# Mutating a minibinder against RecR

The target is the bacterial recombination protein RecR: MDAIDALTRELRKLPGVGTKTALRLAYHLVKGPGEEVRGLAHALEDVAARVRPCPRCGNYCSDRLCRVCLDPSRDRGVICVVEEAYDVGAIERTGSYRGLYHVLGGHLAPLDGVGPDELGIEALLGRVNESEEGPGEVILATNATIEGEATAVYIEGLLSPLGVRVTRLARGIPVGSDLEYLSGTTIAEALDGRREMRAASERPRGVALADRGRDEPLLP

The starting minibinder is: GRVERIAEKIDRLYKKGYKLVKKLKAMKVKDITDAEVEELIRLFNEMKAAIKAYKDDPDQDEEDLIMFLVHLTGFFHYITKLLKARNQ

A model of the two together, with the target as the first chain:
């Protein structure tokens, strides 16, 4: 097997990469500078050698624990449960969460053979059951899908007898949606989660509000 | 469509679950009762009925499907643990 064939075969293993795409990527790399190819190879080797699940929370890290678990400024009284390690990044990029994480590694999918033993649920129970060091709140931040909701409900049933406060991410009105076509449950939850609008003086820069002293509420 | 594929998968799991419980009864495995078998079959049948109802009525509540998945998960997990305790 020549080098281009070997590269193409490995690229085809990636999700969303078929034979045609793999060939196009392989020939792009062949035509480009050798330094770009070696840079990609080094990045792949570094990931394989250094990146592993955090033994405490399952988030990907290169040290003995992930950056969040090592951060002494974190609120250790709150654990946010997510399906996948990359969900941690999504929440961290908001800058609005200061607690710890727990990564399940997926969601319950009994029709596909994924039960509780295939997920980080037992480890989560162990973290919550730590003597005086357990969290006061667990946020269930699994996806708003049937499987994510089932996972949240299942975990809540296991955590509730332990006396920890269990919360679920609120569902909001999706961007681009019309209220008329949303479920009543979605609208009711959005109303229950309504928030006071900020004063206009706190609006993002770039809005000209010159007329009539109006400082309009900024709900998008 | 998607609902019909889910229903086919549930039907296959129902048949597997039924055969598994029948095997356990033949082996006289302790801690698995006829009531537990009937509950598994009831949950499978309720899920199958809910999927059919959802397909036939677009106003159907997704929460019923969520709760059936939760119950199905718990019951299969319990049976699997019993089998592992018996090395089967």
């Amino acid at each position: 097997m020549d080098a281009i064939d070997a590269l193409t075969r490995e690229l085809r293993k990636l999700p969303g990469v078929g034979t045609k795409t793999a060939l196009r990527l392989a020939y792009h790399l062949v035509k480009g500078p050798g330094e770009e190819v070696r840079g990609l190879a080094h990045a792949l080797e570094d990931v394989a050698a250094r990146v592993r699940p955090c033994p405490r929370c399952g988030n990907y890290c290169s040290d003995r624990l992930c950056r969040v678990c090592l951060d002494p400024s974190r609120d250790r009284g709150v654990i946010c449960v997510v399906e996948e390690a990359y969900d941690v990044g999504a929440i961290e990029r908001t800058g609005s969460y200061r607690g710890l994480y727990h990564v399940l590694g997926g969601h319950l999918a009994p029709l596909d053979g994924v039960g509780p033993d295939e997920l980080g649920i037992e480890a989560l129970l162990g973290r919550v059951n730590e003597s005086e060091e357990g969290p006061g709140e667990v946020i269930l931040a699994t996806n708003a899908t049937i499987e994510g909701e089932a996972t949240a409900v299942y975990i809540e049933g296991l955590l509730s007898p332990l006396g920890v406060r269990v919360t679920r991410l609120a569902r909001g009105i999706p961007v681009g949606s019309d209220l008329e076509y949303l479920s009543g449950t979605t609208i009711a939850e959005a109303l229950d989660g309504r928030r006071e609008m900020r004063a206009a003086s706190e609006r993002p820069r770039g809005v000209a509000l010159a007329d009539r002293g109006r400082d309009e509420p900024l709900l998008p | 469509g998607r609902v019909e594929r889910i229903a086919e998968k549930i039907d296959r799991l129902y048949k597997k679950g039924y055969k598994l419980v029948k095997k356990l009864k033949a082996m006289k495995v302790k801690d698995i009762t006829d009531a537990e078998v009937e509950e598994l079959i009831r949950l499978f049948n309720e899920m199958k009925a809910a999927i059919k109802a959802y397909k036939d009525d677009p106003d159907q509540d997704e929460e019923d499907l969520i709760m059936f998945l939760v119950h199905l998960t718990g019951f299969f997990h319990y049976i699997t643990k019993l089998l592992k305790a018996r090395n089967q």

All structures and binding effects described here come from computation, and none has been measured at the bench.

## Trial 1: K9T and T73F

As far as binding the target goes, K9T with T73F is predicted to be detrimental. In the starting binder, K9 on helix 1 rests against target L111, while T73 on helix 3 sits among target L108, P116 and Y154. The variant cannot be placed reliably, so its contacts are unknown, but a phenyl ring may be too big for the threonine's site. The starting design remains the current lead.

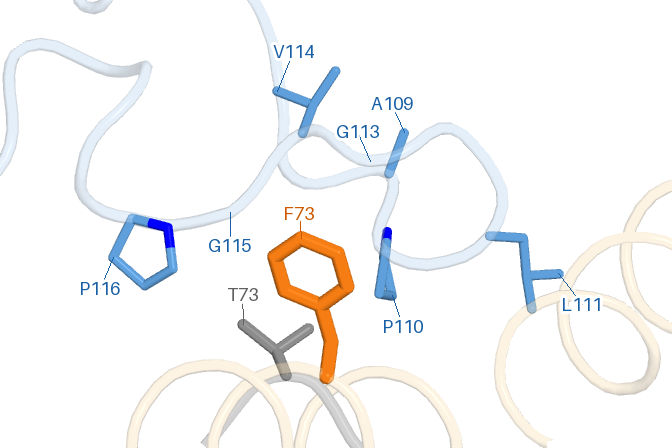
T73F laid onto the earlier pose beside target residues A109 to L111 and G113 to P116, with the old side chain gray, the new one orange and the target's residues blue. In every panel, a dashed line is a polar contact in that particular model; the text follows the consensus of the predictions, so the two can differ.

## Trial 2: K9L and I66V

Introducing K9L and I66V is expected to leave binding about where it was. Binder L9 still meets target L111, and V66 on helix 3 keeps isoleucine's contacts with target I146, E149 and A150. Elsewhere, binder R5 gains a salt bridge to target E147, and binder R12 gains one to target D112, plus a hydrogen bond to the target L111 backbone. These additions bring no clear net benefit, and neither mutation is kept.

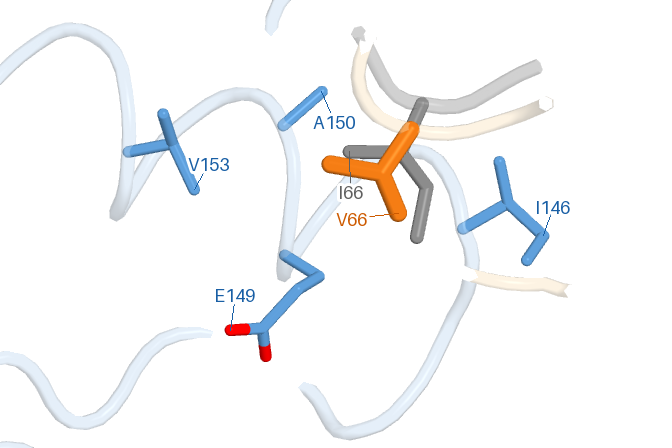
I66V with target I146, E149, A150 and V153.

## Trial 3: M67Q and T73W

The M67Q, T73W variant loses a great deal of predicted affinity. Binder M67 on helix 3 lies against target V153, a nonpolar partner less suited to glutamine. Tryptophan, meanwhile, needs far more room than threonine beside target L108, P116 and Y154. No dependable pose emerges, so either could be responsible, and both are dropped.

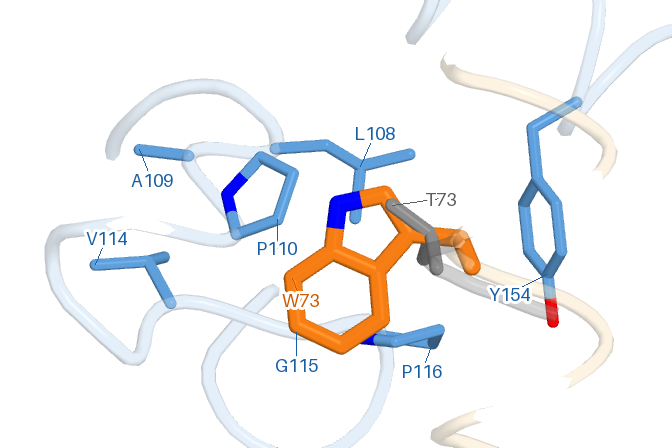
T73W among target residues including L108, P110, P116 and Y154.

## Trial 4: E46Q and F68Y

For modelled binding, E46Q with F68Y is harmful. Neither E46 on binder helix 2 nor F68 on helix 3 touches the target consistently in the current lead, and the variant's placement is uncertain. The contacts do not explain this loss, and the pair is discarded.

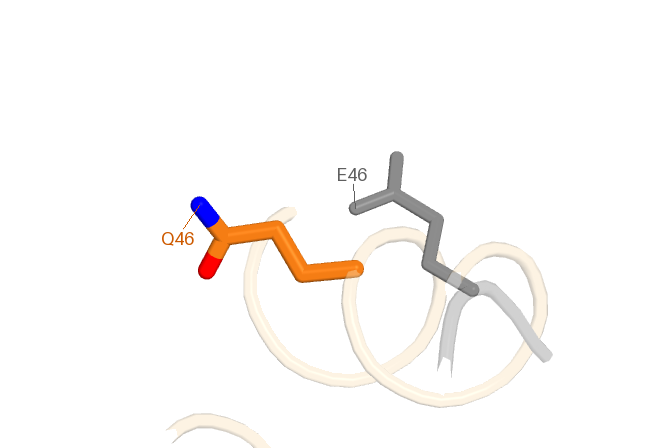
E46Q laid onto the earlier pose, with no target residue near enough to draw.

## Trial 5: L65A and H71R

Introducing L65A and H71R probably lowers predicted binding. Both sit on binder helix 3, where L65 leans on target I146 and H71 has no regular target partner. Trimming leucine to alanine could uncover that hydrophobic spot, although without a trustworthy pose I cannot separate this from the effect of the added charge. The current lead stands.

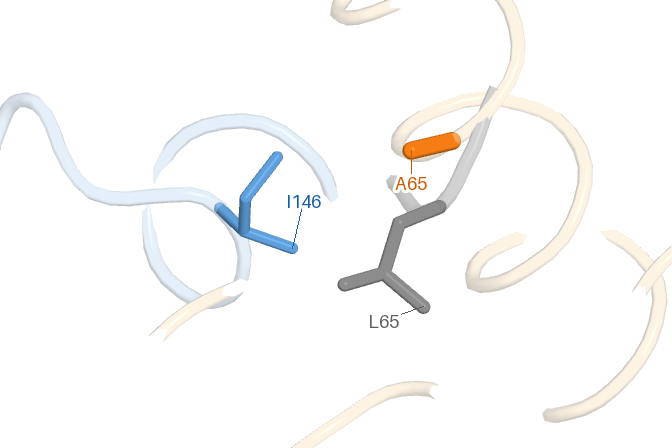
L65A next to target I146.

## Trial 6: K9E and I66H

The K9E, I66H variant suffers a large drop in computed affinity. K9E reverses a binder charge beside target L111, and I66H puts a polar ring where isoleucine fits against target I146, E149 and A150. The variant finds no convincing orientation. Histidine may fit that patch poorly, and glutamate may be unwelcome near target D112. Neither is retained.

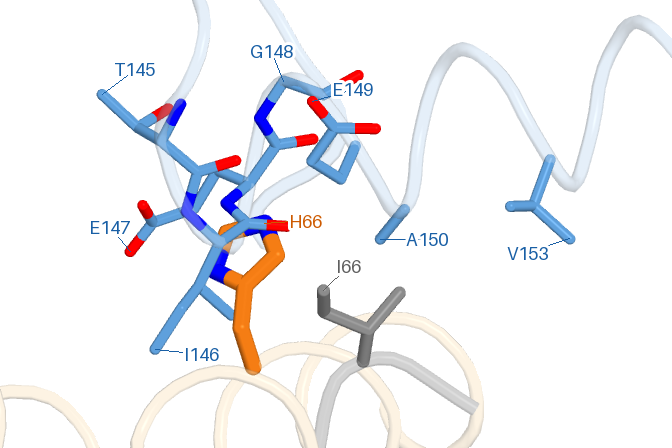
I66H laid onto the earlier pose, with target T145 to A150 and V153.

## Trial 7: I66H and L69M

Where binding is concerned, I66H with L69M is predicted to be strongly detrimental. Binder I66 and L69, about a helical turn apart, both cover target I146 and A150, and replacing them leaves the pose unresolved. Histidine at 66 now features in two large losses, while valine appears tolerated. That suggests a preference for an aliphatic side chain, though I66H is not tested alone. The current lead is unchanged.

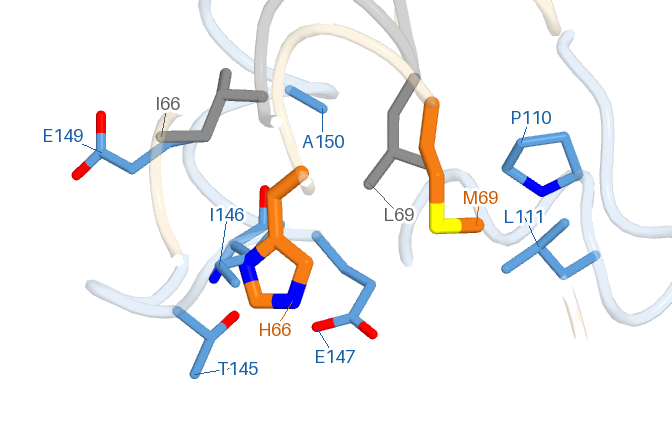
I66H and L69M laid onto the earlier pose, near target P110, L111, I146, E149 and A150.

## Trial 8: K9W and T73E

Introducing K9W and T73E is expected to lower binding sharply. The first adds bulk where binder K9 meets target L111. The second brings a carboxylate to the largely nonpolar site formed by target L108, P116 and Y154. Burying an unpaired charge is usually costly, which makes T73E a plausible culprit, but there is no reliable complex to check. Both are set aside.

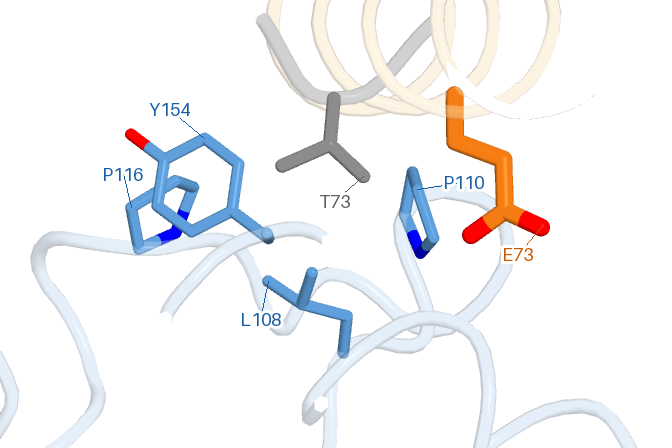
T73E with target L108, P110, P116 and Y154.

## Trial 9: T73S and G74A

The T73S, G74A variant gains a great deal of predicted affinity. Binder S73 keeps threonine's contacts with target L108, P116 and Y154, and A74, like the glycine before it, only grazes Y154. The new packing appears nearby, where binder F68 reaches target L111 and binder L69 adds target P110 and E147.

My reading is that losing a methyl at 73 may let helix 3 settle more snugly, while alanine, a better helix former than glycine, may steady it. Their contributions cannot be separated. Both are carried forward in what is now the current lead.

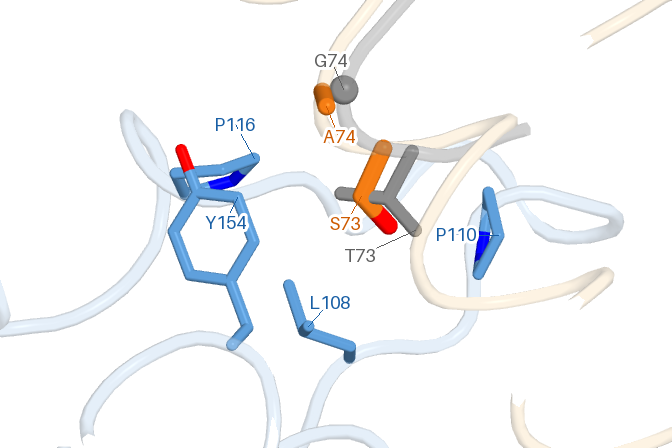
T73S and G74A with target L108, P110, P116 and Y154.

## Trial 10: T80V and K81Q

In terms of computed binding, T80V with K81Q is unfavorable. Further along binder helix 3, T80 only brushes target D117 and K81 has no persistent target contact. After mutation, V80 presses against D117 and Q81 hydrogen bonds to it, so added contact does not guarantee improvement. Crowding a carboxylate with a nonpolar group while removing a nearby positive charge may cost more than it returns. The pair is not kept.

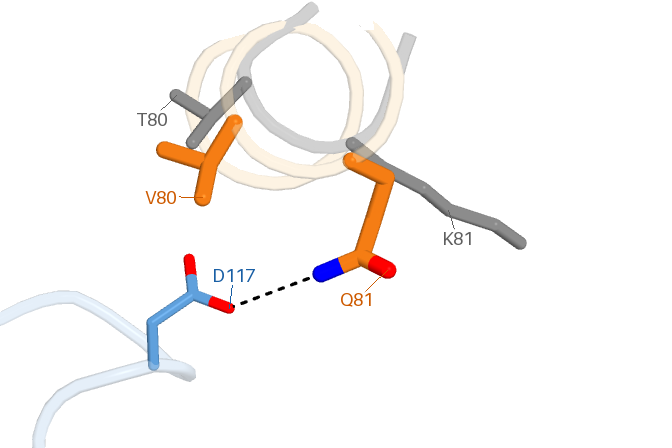
T80V and K81Q beside target D117.

## Trial 11: E62Q and M67G

Introducing E62Q and M67G greatly weakens modelled binding. On binder helix 3, E62 touches target I146 and hydrogen bonds to target T185, whereas Q62 touches both without that bond. G67 gives up methionine's light contact with target V153, and binder F68 comes off target L111. The missing hydrogen bond and a helix loosened by glycine are both reasonable explanations. The current lead keeps E62 and M67.

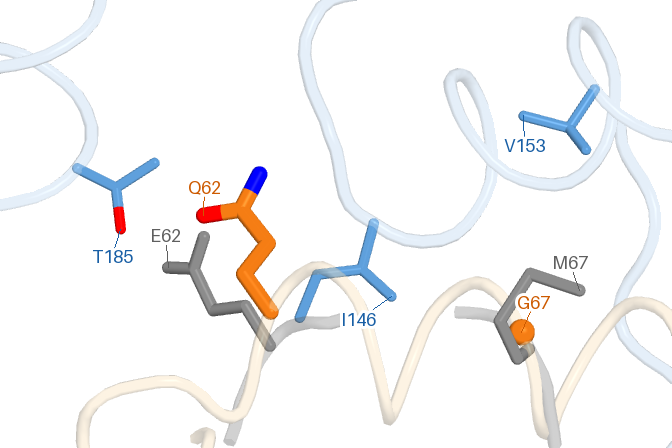
E62Q and M67G with target I146, V153 and T185.

## Trial 12: I66T and L69A

The I66T, L69A variant is predicted to lose affinity heavily. In the current lead, binder I66 covers target I146, E149 and A150, and binder L69 spans target P110, I146, E147 and A150. Threonine is more polar and alanine much shorter, so the pair likely strips hydrophobic surface from the middle of the interface. No well-defined pose remains, and neither mutation goes forward.

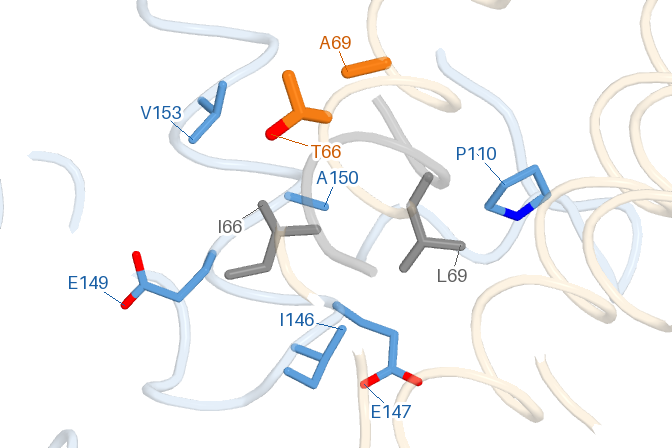
I66T and L69A laid onto the earlier pose, with target P110, I146, E147, E149, A150 and V153.

## Trial 13: Q60M and F76M

As far as predicted binding goes, Q60M with F76M is highly beneficial. Neither Q60, in a binder loop, nor F76, on helix 3, holds a lasting target contact beforehand. M60 only skims target I146, but M76 nestles against the target loop at P110, G113, V114 and G115. A flexible methionine may follow this glycine-rich surface better than a rigid ring can.

The pose also shifts. On binder helix 1, Y18 picks up target L219 and P220, and V21 picks up L219. In exchange, binder L13 and F68 leave target L111, and binder K9 loses a salt bridge to target D112. The contacts point toward M76, but the gain belongs to the pair. This variant becomes the current lead, with T73S and G74A still in place.

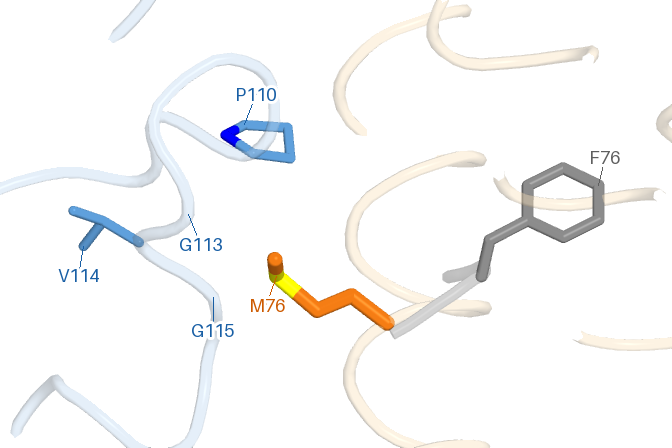
F76M with the old binder laid onto the new pose, beside target P110, G113, V114 and G115.

## Trial 14: V21I and M67H

Introducing V21I and M67H is expected to cut binding severely. Binder V21 sits against L219 and P220 at the end of the target chain, and binder M67 against target V153. An extra methyl might crowd the first site, or a polar ring might suit the second poorly. The variant's position is too uncertain to decide, and the current lead stays.

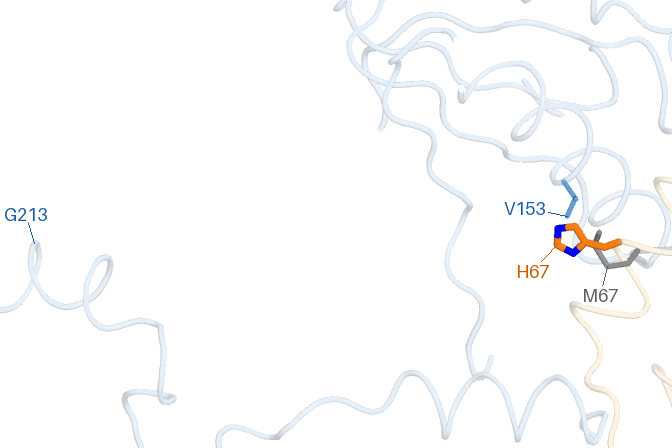
M67H with target V153 and G213.

## Trial 15: Y18W and S73F

The Y18W, S73F variant has far lower computed affinity. Both mutations enlarge side chains already in contact: binder Y18 with target P217, L219 and P220, and binder S73 with target L108, P116 and Y154. No credible pose results. Crowding at 73 would agree with the earlier aromatic substitutions there, although W18 could contribute. Both are rejected.

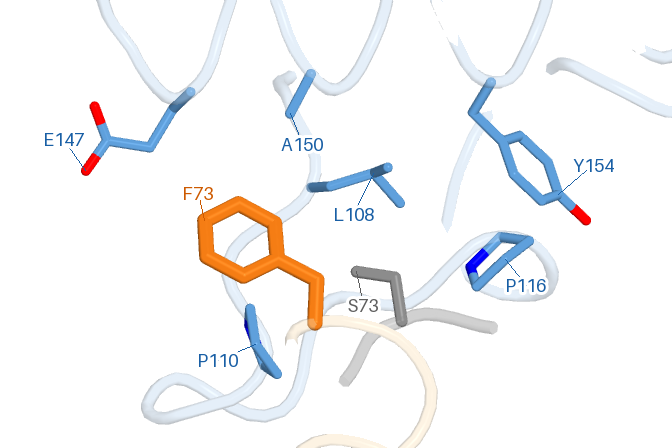
S73F with target L108, P110, P116, E147, A150 and Y154.

## Trial 16: G1S and M76L

For binding to RecR, G1S with M76L is predicted to be very damaging. G1, at the binder's N terminus, has no stable target contact, whereas M76 lies along target P110 and G113 to G115. The variant lacks a reliable pose, but I suspect branched leucine cannot follow that loop as methionine does. If so, shape matters here beyond hydrophobicity. Neither mutation is adopted.

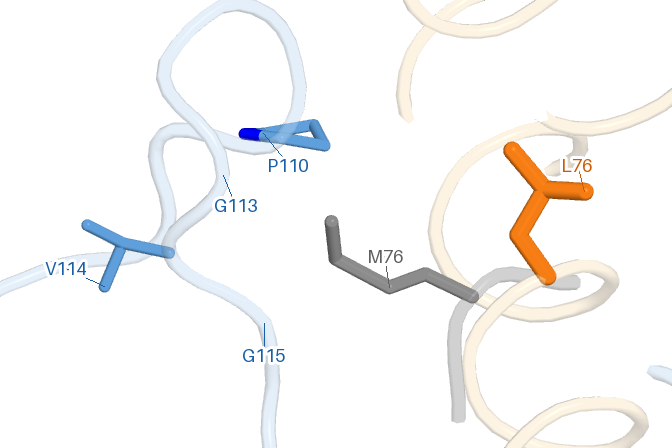
M76L laid onto the earlier pose, with target P110, G113, V114 and G115.

## Trial 17: K22F and I51L

Introducing K22F and I51L lowers predicted binding by a wide margin. K22 on binder helix 1 touches target P220, and I51 on helix 2 touches target L111. Both replacements could in principle suit nonpolar partners, so the old contacts offer no clear explanation, and the new ones cannot be assigned with confidence. The current lead is retained.

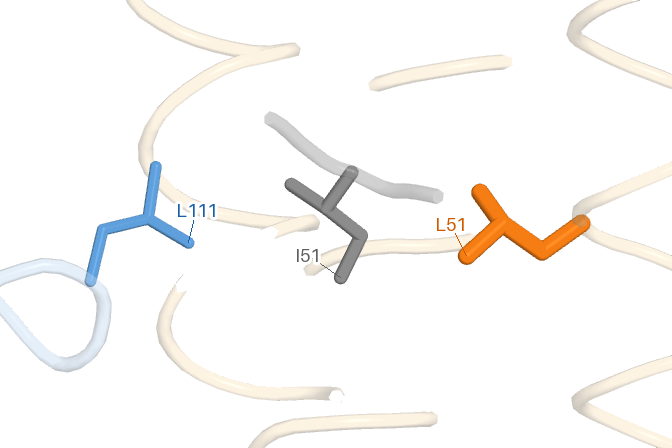
I51L laid onto the earlier pose, beside target L111.

## The design with Q60M, T73S, G74A and F76M

The best design overall comes from trial 13. It has a confidently modelled interface and is predicted to bind far better than the start.

Its sequence is: GRVERIAEKIDRLYKKGYKLVKKLKAMKVKDITDAEVEELIRLFNEMKAAIKAYKDDPDMDEEDLIMFLVHLSAFMHYITKLLKARNQ

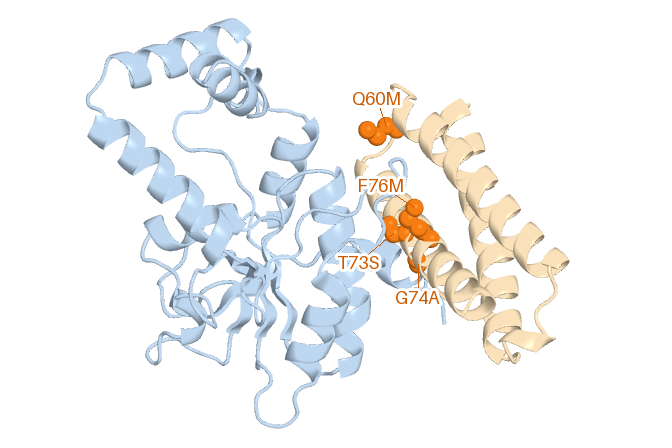
The whole final complex, with the target pale blue, the binder pale orange and the side chains changed by Q60M, T73S, G74A and F76M as orange spheres.

## What RecR wants from a binder

The predictions favor a mostly nonpolar face on binder helix 3. L65, I66, M67 and V70 cover the target helix from I146 to Y154, while L69, L72 and M76 meet the target loop around P110. Aliphatic side chains suit 65, 66 and 69, with valine apparently acceptable at 66. The favored combination also has a small serine at 73, alanine at 74 and flexible methionine at 76. M60 accompanies these without a clear interface role. Since every mutation comes in a pair, these individual preferences are inferences.

Polar contacts flank that face: binder E62 hydrogen bonds to target T185, and binder H77 and K81 engage target D117 through a hydrogen bond and a salt bridge, respectively. Binder Y14, Y18, V21, K22, K25, A74 and F75 hold the target's tail between P217 and P220, while binder K48 and I51 cover target L111.

The predictions argue against bulk or negative charge at binder position 73, polar residues at 66 or 67, glycine at 67, leucine at 76, and shortening L69 or probably L65. They favor keeping the charges at 62 and 81 and preserving the shapes that meet the target's tail and L111, where even pairs containing a conservative swap fare badly.